Fitting a nanobody to an Aha1 family protein

How can a binder cover exposed hydrophobic side chains while accommodating the charges around them? That is the problem on this Activator of Hsp90 ATPase 1 family protein, where a helix, strands and loops place valine, leucine, proline and aromatic rings beside acidic and basic residues.

The target sequence, possibly one domain of the protein, is: MNVTSEAKAADLGREIVLVRDIDAPRDVVFSLWTEPKHLLHWWGPHNCSAPSVSVDLREGGAWRHCILGPDGKEYWSRGTYLEISPPERLVFTFAWENEDGKPGHEMHVTIELEERGEGTHLLFRKRELPSDVEFKLQSGGWAEALEKVVAYAEAQAKGRNR

The starting nanobody is: EVQLQESGGGLVQAGGSLRLSCAASGSISSNNYMGWYRQAPGKQREVVAVITNSGTALYVDSVKGRFTISRDNAKNTVYLQMNSLKPEDTAVYYCNVGFLFIFKGQEWGKGTLVTVSS

Folding the sequences together gives this model.
Amino acid sequence: MNVTSEAKAADLGREIVLVRDIDAPRDVVFSLWTEPKHLLHWWGPHNCSAPSVSVDLREGGAWRHCILGPDGKEYWSRGTYLEISPPERLVFTFAWENEDGKPGHEMHVTIELEERGEGTHLLFRKRELPSDVEFKLQSGGWAEALEKVVAYAEAQAKGRNR
Amino acid sequence: EVQLQESGGGLVQAGGSLRLSCAASGSISSNNYMGWYRQAPGKQREVVAVITNSGTALYVDSVKGRFTISRDNAKNTVYLQMNSLKPEDTAVYYCNVGFLFIFKGQEWGKGTLVTVSS
């Protein structure tokens, strides 16, 4: 078990930090974060699906994704890409949409991919969580989503080797 | 569908206590939390406390040690015991059911007003 969620100093807000070792090359892992066909497969925690994703993959480009929960409800999030450095680094803003469709509290997500042999060491960081409650709940959700990323990336890499 | 009915609000002097109740009708899954949010005049609605189906309670810093959230799964009811109340706790308190790991409320009560006087 190497999943870690730790609170950081209050001056930066709370930060989720999750680490994964993935038996897939970085270009495969990176594509899972940037290509709509892949995002549709994994976006969201366990027991959710992603019926809609939208990606304008450029600095300043917008993204907007839907999570359909087991309760039949849709949970929309959106943001802007700030840095796109394939295959190693992706930075984007993140906000849940309020009931009126406007973005709520803005957070920042950083994905870093380091080559580890033929595999990838993934570092996921999400900062500016505004409370302990939000930090703990979203940490759990991202841990579940990253399990899907790992499984899907490894399956994609096996299909390439055949 | 879940419908939520809050009760227990009122006027209390600083240092006093109140207990809020929220009865839920309908099914609440293990993927949901129940919780309490509040909205003070001129402010955005903010989380106060949540409790998972398994009974794990989480609190914001401003209420830790003073407020206790609990639930009775047989009655489909969540409670907020508020002790050592301060004027800054004055707000409309909303019961909520939300999806556990997204942390987004999906069903809300009508709210119950808590006023804490000096």
């Amino acid at each position: 078990m190497n999943v870690t969620s730790e609170a950081k100093a209050a001056d930066l807000g709370r930060e989720i930090v999750l680490v994964r070792d993935i038996d897939a090359p970085r270009d495969v892992v990176f594509s899972l974060w940037t290509e709509p066909k892949h995002l549709l497969h994994w976006w969201g925690p366990h027991n959710c699906s992603a019926p809609s994703v939208s990606v304008d993959l450029r600095e300043g480009g917008a993204w907007r994704h839907c999570i359909l929960g087991p309760d039949g409800k849709e949970y929309w999030s959106r943001g802007t890409y700030l840095e796109i450095s394939p295959p190693e680094r992706l930075v984007f803003t993140f906000a849940w949409e309020n009931e009126d469709g406007k973005p709520g509290h803005e957070m920042h997500v950083t994905i870093e991919l380091e080559e580890r042999g033929e595999g990838t060491h993934l570092l996921f960081r999400k900062r500016e969580l505004p409370s302990d409650v939000e930090f703990k709940l979203q940490s759990g959700g991202w841990a579940e989503a990253l399990e899907k990323v790992v499984a899907y990336a490894e399956a994609q890499a096996k299909g390439r080797n055949r | 569908e879940v419908q939520l009915q809050e009760s227990g609000g009122g006027l209390v002097q600083a240092g006093g206590s109140l207990r809020l109740s929220c009865a839920a009708s309908g099914s609440i899954s293990s993927n949901n939390y129940m919780g309490w949010y509040r909205q003070a005049p001129g402010k955005q609605r903010e989380v106060v406390a949540v409790i998972t189906n398994s009974g794990t309670a989480l609190y914001v810093d401003s209420v830790k040690g003073r407020f206790t959230i609990s639930r009775d799964n047989a009655k489909n009811t969540v409670y907020l015991q508020m002790n050592s109340l301060k004027p800054e706790d004055t707000a409309v308190y909303y019961c909520n059911v939300g999806f556990l790991f997204i942390f987004k409320g999906q069903e809300w009560g009508k709210g119950t007003l808590v006023t804490v006087s000096s």

Numbering runs sequentially along each chain and follows no antibody scheme. All structures here are computed, and the effect of each swap is inferred from a model's assessment of the interface, without any measurement. Each round alters the template, the best design so far, and is compared with it. Swaps are always in the binder.

What does L100I + F101G + I102L do to the binder's CDR3 loop? Leu100 rests on the target's Leu137, Phe101 on Pro45, Gly140, Gly141 and Glu144, and Ile102 on Pro45, Ile67, Tyr75 and Trp96. Predicted affinity is about the same, so the template stays. Leu102 keeps all those partners, while Ile100 and Gly101 only graze the target, suggesting that the ring at 101 is dispensable.

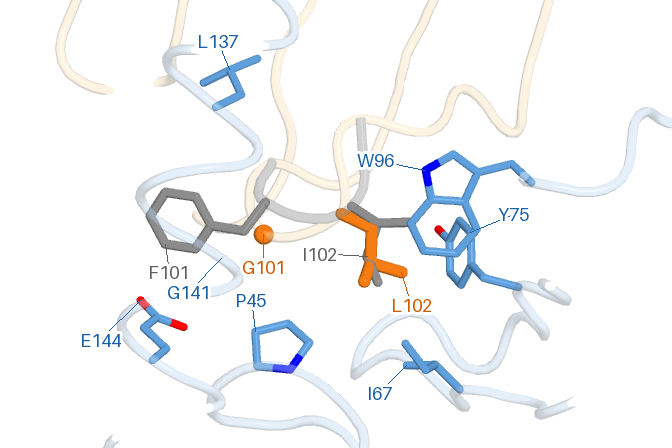
I102L and F101G near the target's Tyr75, Trp96 and Leu137, with old side chains gray, new ones orange and target residues blue. Only one of the repeated predictions is pictured each time, with dashes for its possible hydrogen bonds; the text goes by what most predictions agree on, which may be fewer bonds.

How does N31S + F99I fare, given that Asn31 in CDR1 touches the target's Pro70 and Phe99 in CDR3 covers Cys48, Pro70 and Tyr75? Predicted binding is weaker. Ser31 still meets Pro70, but Ile99 trades Cys48 and Pro70 for Asp71. That lost nonpolar contact may matter here, though either swap could be responsible.

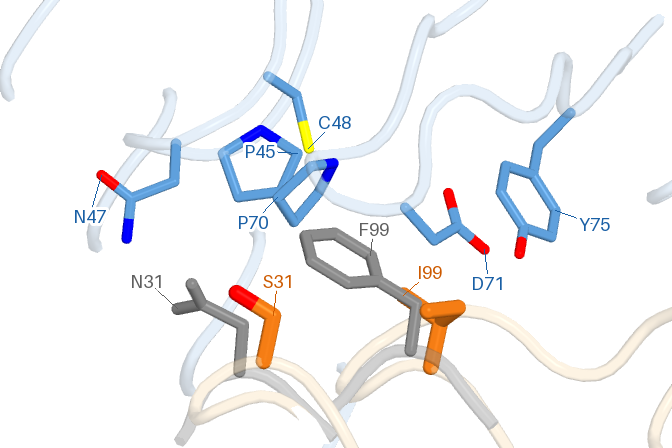
F99I and N31S beside the target's Cys48, Pro70, Asp71 and Tyr75.

What about F99W + F103V, which replaces that same Phe99 and the CDR3 ring lying on the target's Val133, Glu134 and Leu137? The design scores level with the template. The pose shifts: Trp99 spreads onto the target's Pro45, Ile67 and Gly69, while Val103 has no lasting contact. Gains and losses may cancel.

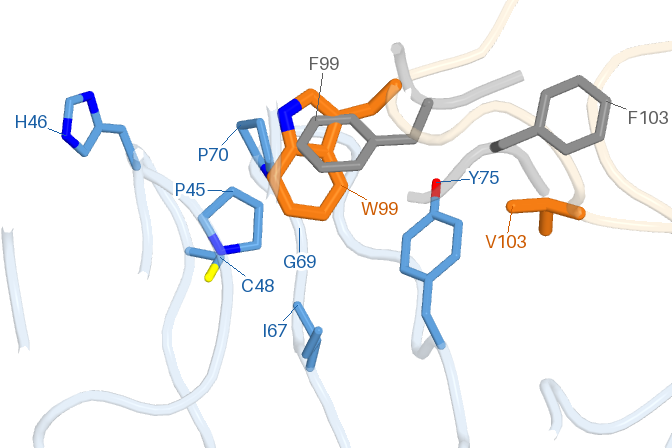
F99W and F103V, with the target's Pro45, Cys48, Ile67, Pro70 and Tyr75.

What happens with F101G + I102L + Q106K? The first two swaps repeat those of the opening round, and Gln106 in CDR3 hydrogen-bonds to the target's Asp71 and Tyr75 and leans on Lys73. Predicted affinity is higher, and this becomes the template. Gly101 forms a backbone-to-backbone hydrogen bond with the target's Leu137, Leu102 contacts Ile67, Tyr75 and Trp96, and Lys106 lies along Lys73 and Tyr75. Glycine may let the backbone approach the helix. Comparison with the opening round hints at a role for Lys106, but position 100 also differs.

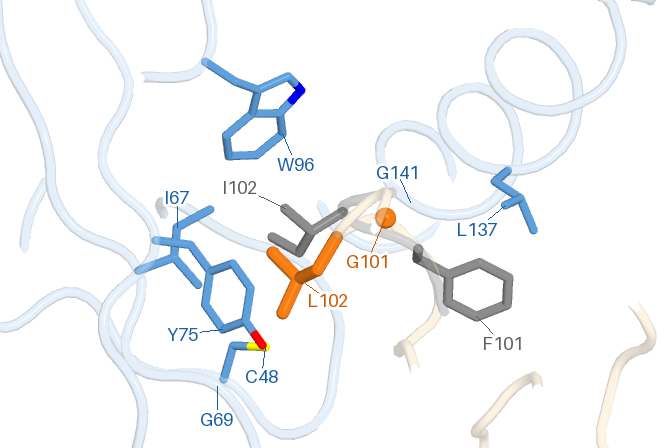
I102L and F101G among the target's Ile67, Tyr75, Trp96 and Leu137.

Where does S29G + F103Y + E107L lead? Ser29 in CDR1 touches the target's Pro70, Phe103 now meets Glu134, and Glu107 in CDR3 forms a salt bridge with Lys73. The design scores below the template. Tyr103 reaches the target's Trp96 and hydrogen-bonds to Asn98, but Gly29 loses its contact and Leu107 cannot pair with a charge, which plausibly outweighs the new bond.

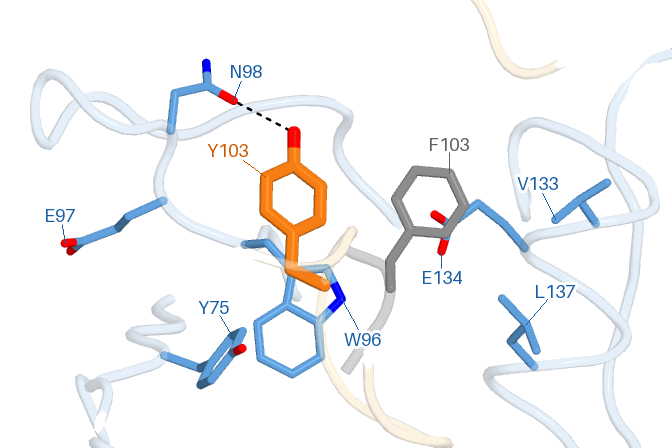
F103Y near the target's Trp96, Asn98 and Glu134.

How does the interface respond to F99Y + G105L + K106R? Phe99 sits on the target's Pro70 and Asp71, Gly105 in CDR3 skims Tyr75, and Lys106 lies against Lys73 and Tyr75. Predicted binding is much weaker. Tyr99 keeps the same partners, Leu105 brushes the target's Glu99, and Arg106 gives up Tyr75 while bonding to the Glu74 backbone. Losing glycine's flexibility or the Tyr75 contact could be costly.

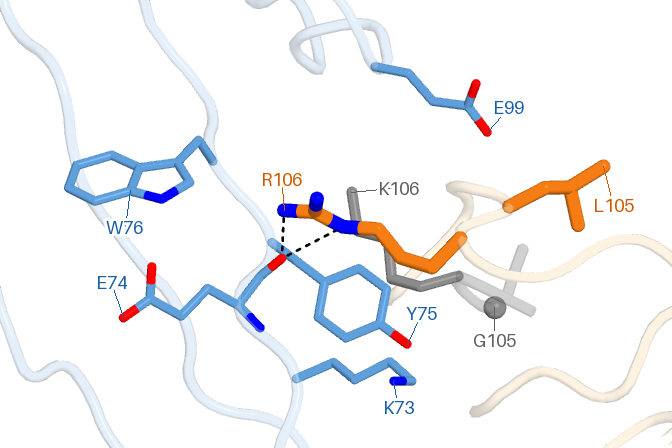
K106R and G105L by the target's Lys73, Glu74, Tyr75 and Glu99.

And F99Y + F103L, with Phe99 again starting on the target's Pro70 and Asp71, and Phe103 on Glu134? Predicted affinity is essentially unchanged. Tyr99 holds its contacts and Leu103 moves to the target's Trp96. Since tyrosine is tolerated here, the previous drop more likely came from position 105 or 106.

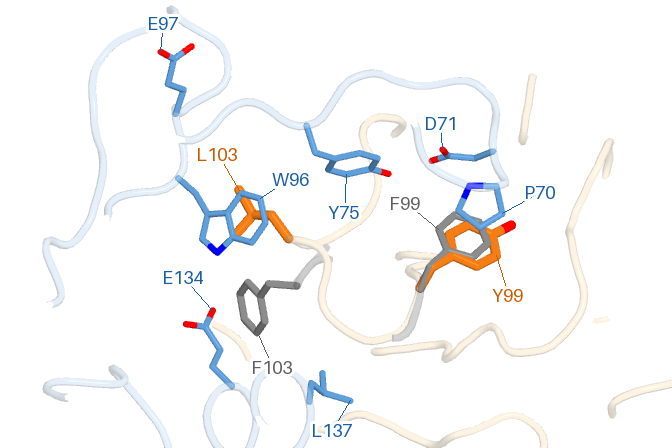
F103L and F99Y, with the target's Pro70, Asp71, Trp96 and Glu134.

What follows from L100M + G105I + K106Y, where Leu100 contacts the target's Leu137 and Gly140, Gly105 skims Tyr75, and Lys106 meets Lys73 and Tyr75? The design scores far below the template. None of the new side chains makes firm contact. The loop may fit poorly with bulk at 105 and 106, although Met100 cannot be ruled out.

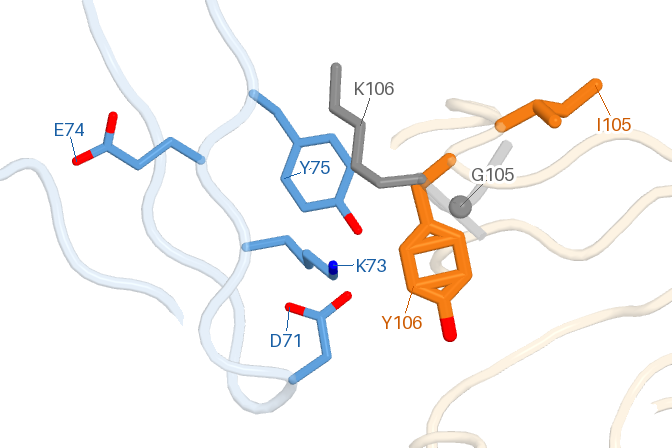
K106Y and G105I near the target's Asp71, Lys73 and Tyr75.

What is the effect of F99I + L100I, replacing the ring on the target's Pro70 and Asp71 and the leucine on Leu137 and Gly140? Predicted binding is stronger, and the pair enters the template. Ile99 adds the target's Gly69 and Tyr75. Ile100 only grazes Leu137, but the binder's Phe103 regains Val133 and Leu137. Both swaps appeared earlier without a gain, so their value probably depends on the surrounding loop.

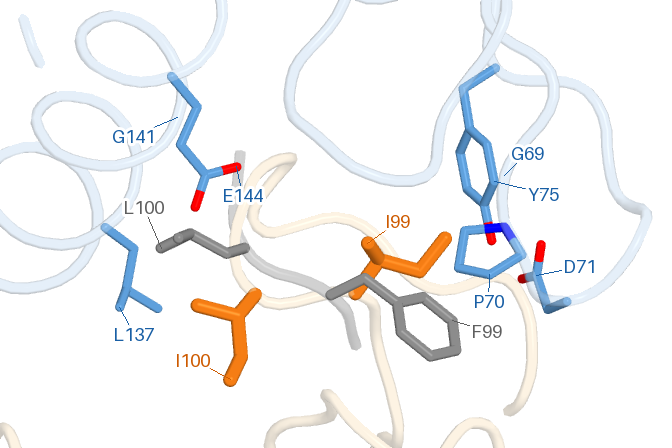
F99I and L100I, with the target's Gly69, Pro70, Tyr75 and Leu137.

What comes of G101D + F103Q + K106Y? Gly101 lies lightly against the target's Pro45, Leu137 and Gly141, Phe103 covers Val133, Glu134 and Leu137, and Lys106 contacts Lys73 and Tyr75 and bonds to the Glu74 backbone. Predicted affinity is far lower. The model cannot place the binder reliably, so new contacts are unknown. Polar groups facing a largely nonpolar surface are one possible cause.

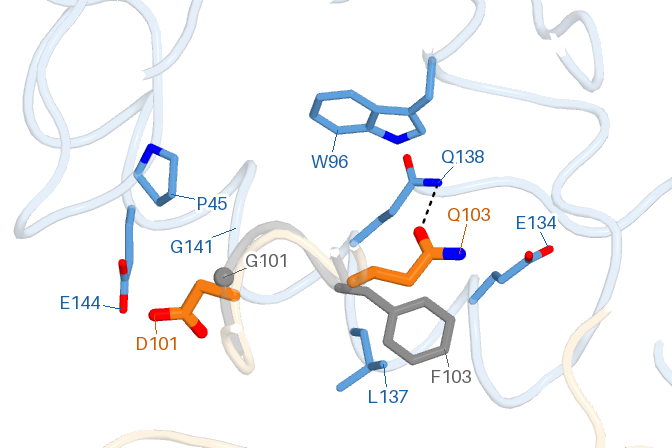
F103Q and G101D near the target's Pro45, Glu134, Leu137 and Glu144.

How does I100L + F103I + G105S compare? Ile100 grazes the target's Leu137, Phe103 covers Val133, Glu134 and Leu137, and Gly105 skims Tyr75. The design falls far below the template in predicted binding. Leu100 makes only faint contact, Ile103 sits between the target's Trp96 and Glu134, and Ser105 holds nothing steadily. Reduced cover of the helix may contribute, as may even a small side chain at 105.

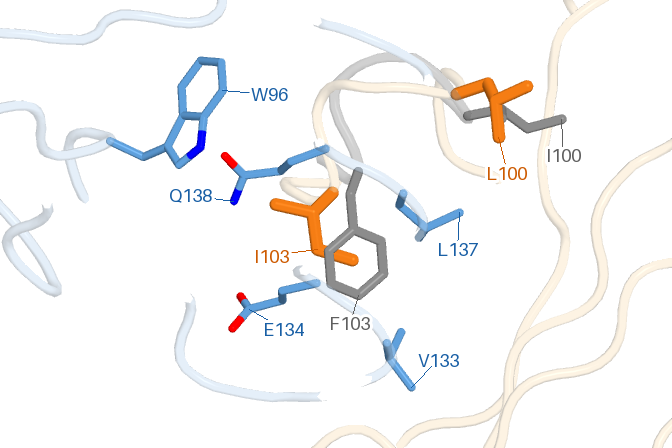
F103I and I100L by the target's Trp96, Val133, Glu134 and Leu137.

What does I99V + G105V bring, when Ile99 spans the target's Gly69, Pro70, Asp71 and Tyr75, and Gly105 is just within reach of Tyr75? Predicted binding is much weaker. Val99 retains only Tyr75, Val105 adds no firm contact, and the binder's Lys106 loses its bond to the target's Glu74. Shorter reach and a stiffer loop are both plausible causes.

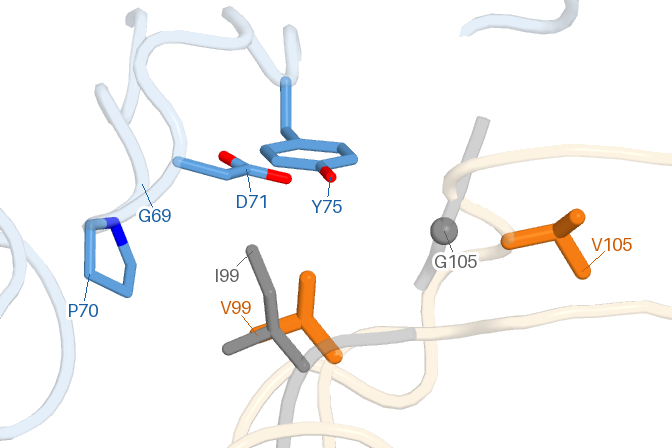
I99V and G105V beside the target's Gly69, Pro70, Asp71 and Tyr75.

What about Y33G + Y59G + G105K? All three old residues touch the target lightly: Tyr33 in CDR1 at Leu137, Tyr59 in CDR2 at Asp132 and Val133, and Gly105 at Tyr75. Predicted affinity is far lower, and no dependable pose emerges. Such faint contacts do not explain this, but the tyrosines may support the nanobody's own structure, and glycine is again lost at 105.

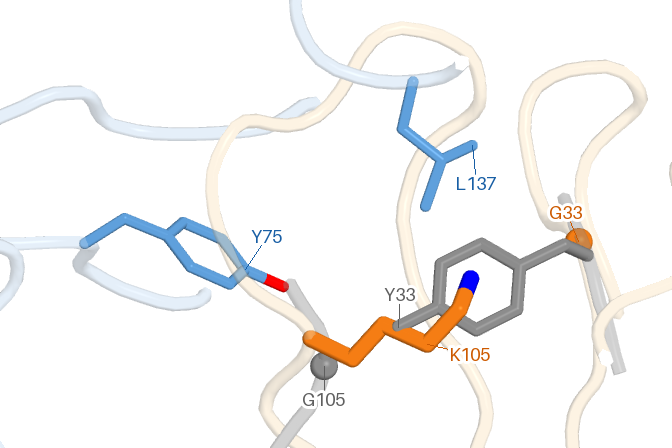
G105K and Y33G, with the target's Tyr75 and Leu137.

How does L58V + K104Q fare, with Leu58 in CDR2 resting on the target's Val133, Lys136 and Leu137, and Lys104 in CDR3 on Tyr75 and Trp96? The design scores above the template and replaces it. Val58 contacts the target's Asp132, Val133 and Lys136, while Gln104 only brushes Tyr75. The binder's Tyr33 returns to Leu137, its Asp61 pairs with the target's Arg14, and its Phe103 reaches Trp96. The smaller valine may let the helix settle better, though neither swap is tested alone.

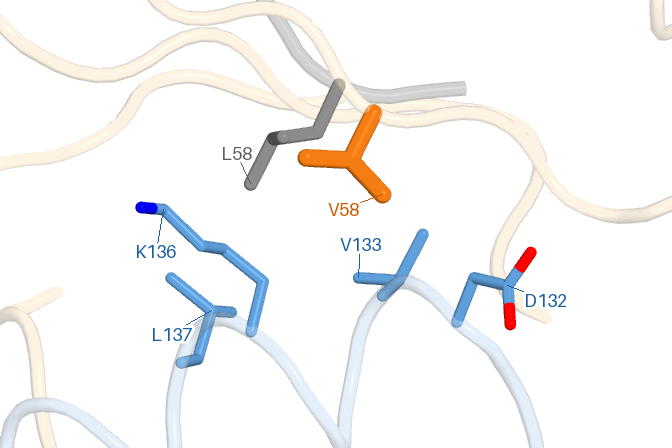
L58V against the target's Asp132, Val133, Lys136 and Leu137.

What results from V50I + I99V + F103L? Val50 in CDR2 touches the target's Val133 and Leu137, Ile99 meets Pro70 and Asp71, and Phe103 rests on Trp96. Predicted affinity is lower. Val99 keeps its partners and Leu103 adds Tyr75, but Ile50 loses Leu137 and the binder's Leu102 leaves Cys48. Small changes in shape may disturb a close fit.

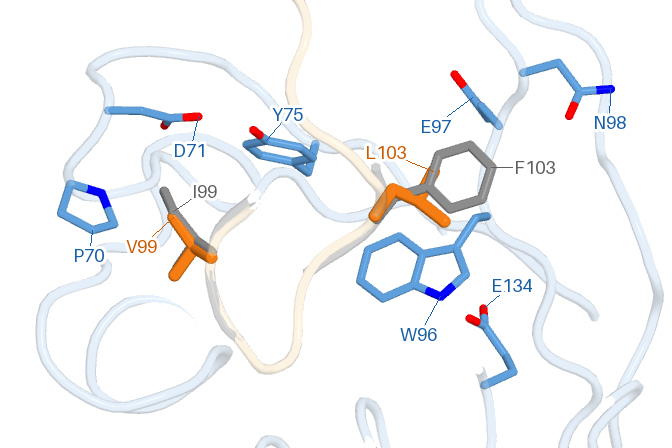
F103L and I99V near the target's Pro70, Asp71, Tyr75 and Trp96.

Where does G101L + K106A lead, given Gly101's backbone bond to the target's Leu137 and Lys106's hold on Lys73, Tyr75 and the Glu74 backbone? Predicted binding is far weaker. Leu101 contacts the target's Pro45, Gly140, Gly141 and Glu144, as the original phenylalanine did, and Ala106 scarcely reaches anything. Both hydrogen bonds and the salt bridge to the target's Arg14 disappear, and the added packing apparently cannot compensate.

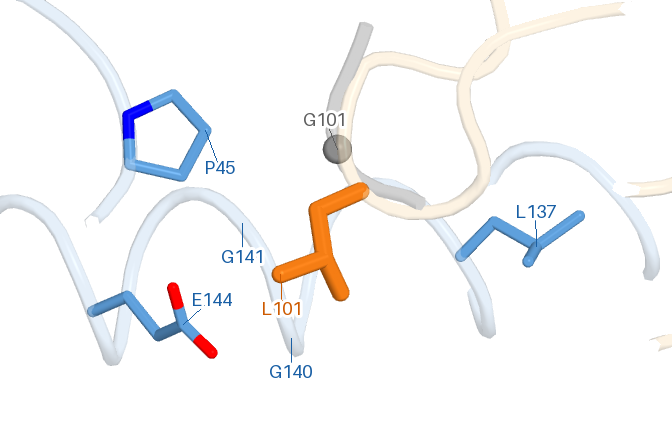
G101L by the target's Pro45, Leu137, Gly140, Gly141 and Glu144.

What happens with S29T + I99A + G105L? Ser29 brushes the target's Pro70 and Asp71, Ile99 sits firmly on both, and Gly105 skims Tyr75. The design scores far below the template. Thr29 and Ala99 meet Pro70, Leu105 grazes the target's Glu99, and the binder's Trp108 loses its hydrogen bond to that glutamate. Distortion around 105 would fit earlier rounds, though alanine's shorter reach may also count.

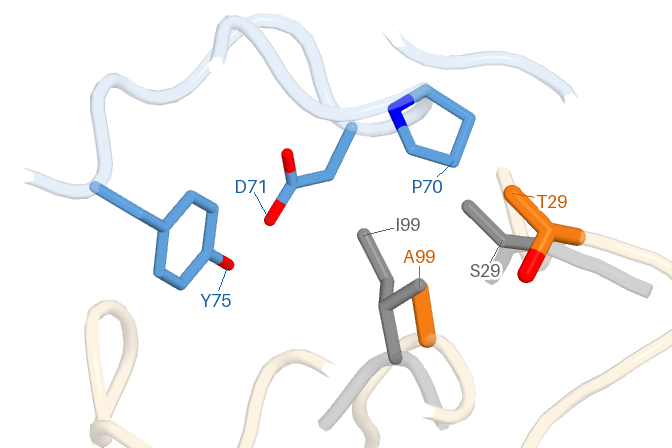
I99A and S29T beside the target's Pro70, Asp71 and Tyr75.

How does T56K + L102I compare, where Thr56 in CDR2 grazes the target's Lys136 and Leu102 nestles among Pro45, Cys48, Ile67 and Tyr75? Predicted affinity is much lower. Ile102 keeps only Tyr75, and Lys56 brings a like charge near the target's Lys136. Either could hurt. Isoleucine made broad contact in the starting design, so any misfit probably reflects the remodelled loop.

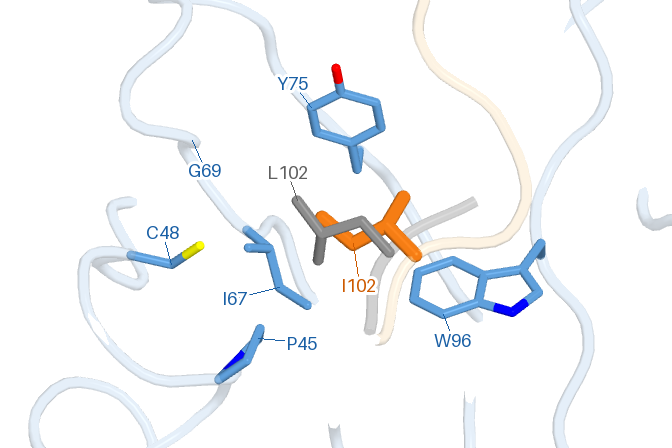
L102I among the target's Pro45, Cys48, Ile67, Tyr75 and Trp96.

The best design carries L58V + F99I + L100I + F101G + I102L + K104Q + Q106K. It scores far above the start, and its interface is modelled with confidence.

Its sequence is: EVQLQESGGGLVQAGGSLRLSCAASGSISSNNYMGWYRQAPGKQREVVAVITNSGTAVYVDSVKGRFTISRDNAKNTVYLQMNSLKPEDTAVYYCNVGIIGLFQGKEWGKGTLVTVSS

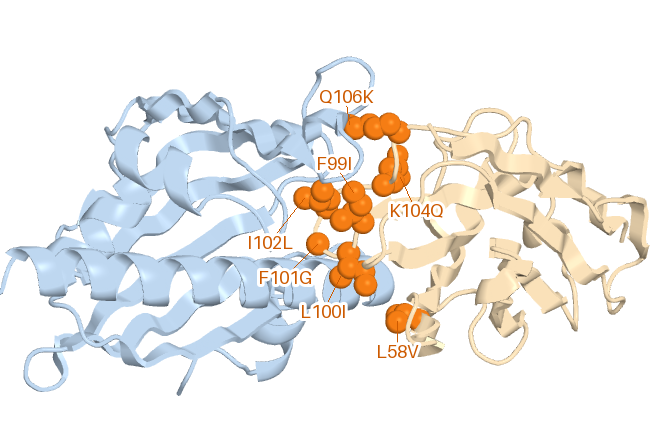
The final complex, with the target pale blue, the binder pale orange and side chains that differ from the start as orange spheres.

For this target, the predictions favor nonpolar cover over two patches. The target's helix around Val133 and Leu137 takes the binder's Tyr33, Val47, Val50, Val58 and Ile100, with Gly101 bonding through its backbone. The patch formed by the target's Pro45, Cys48, Ile67, Pro70, Tyr75 and Trp96 takes isoleucine at binder position 99, leucine at 102 and phenylalanine at 103, although 103 sometimes tolerates a smaller hydrophobic residue.

Around the rim, the favored binder pairs Asp61 with the target's Arg14, Lys64 with Asp132, Glu107 with Lys73 and Trp108 with Glu99, and lays Lys106 along Lys73 and Tyr75. The predictions argue against shortening position 99, replacing Lys106 and, above all, adding a side chain at Gly105, since every design that did so scores far lower. Because the swaps always come in groups, these preferences remain inferences.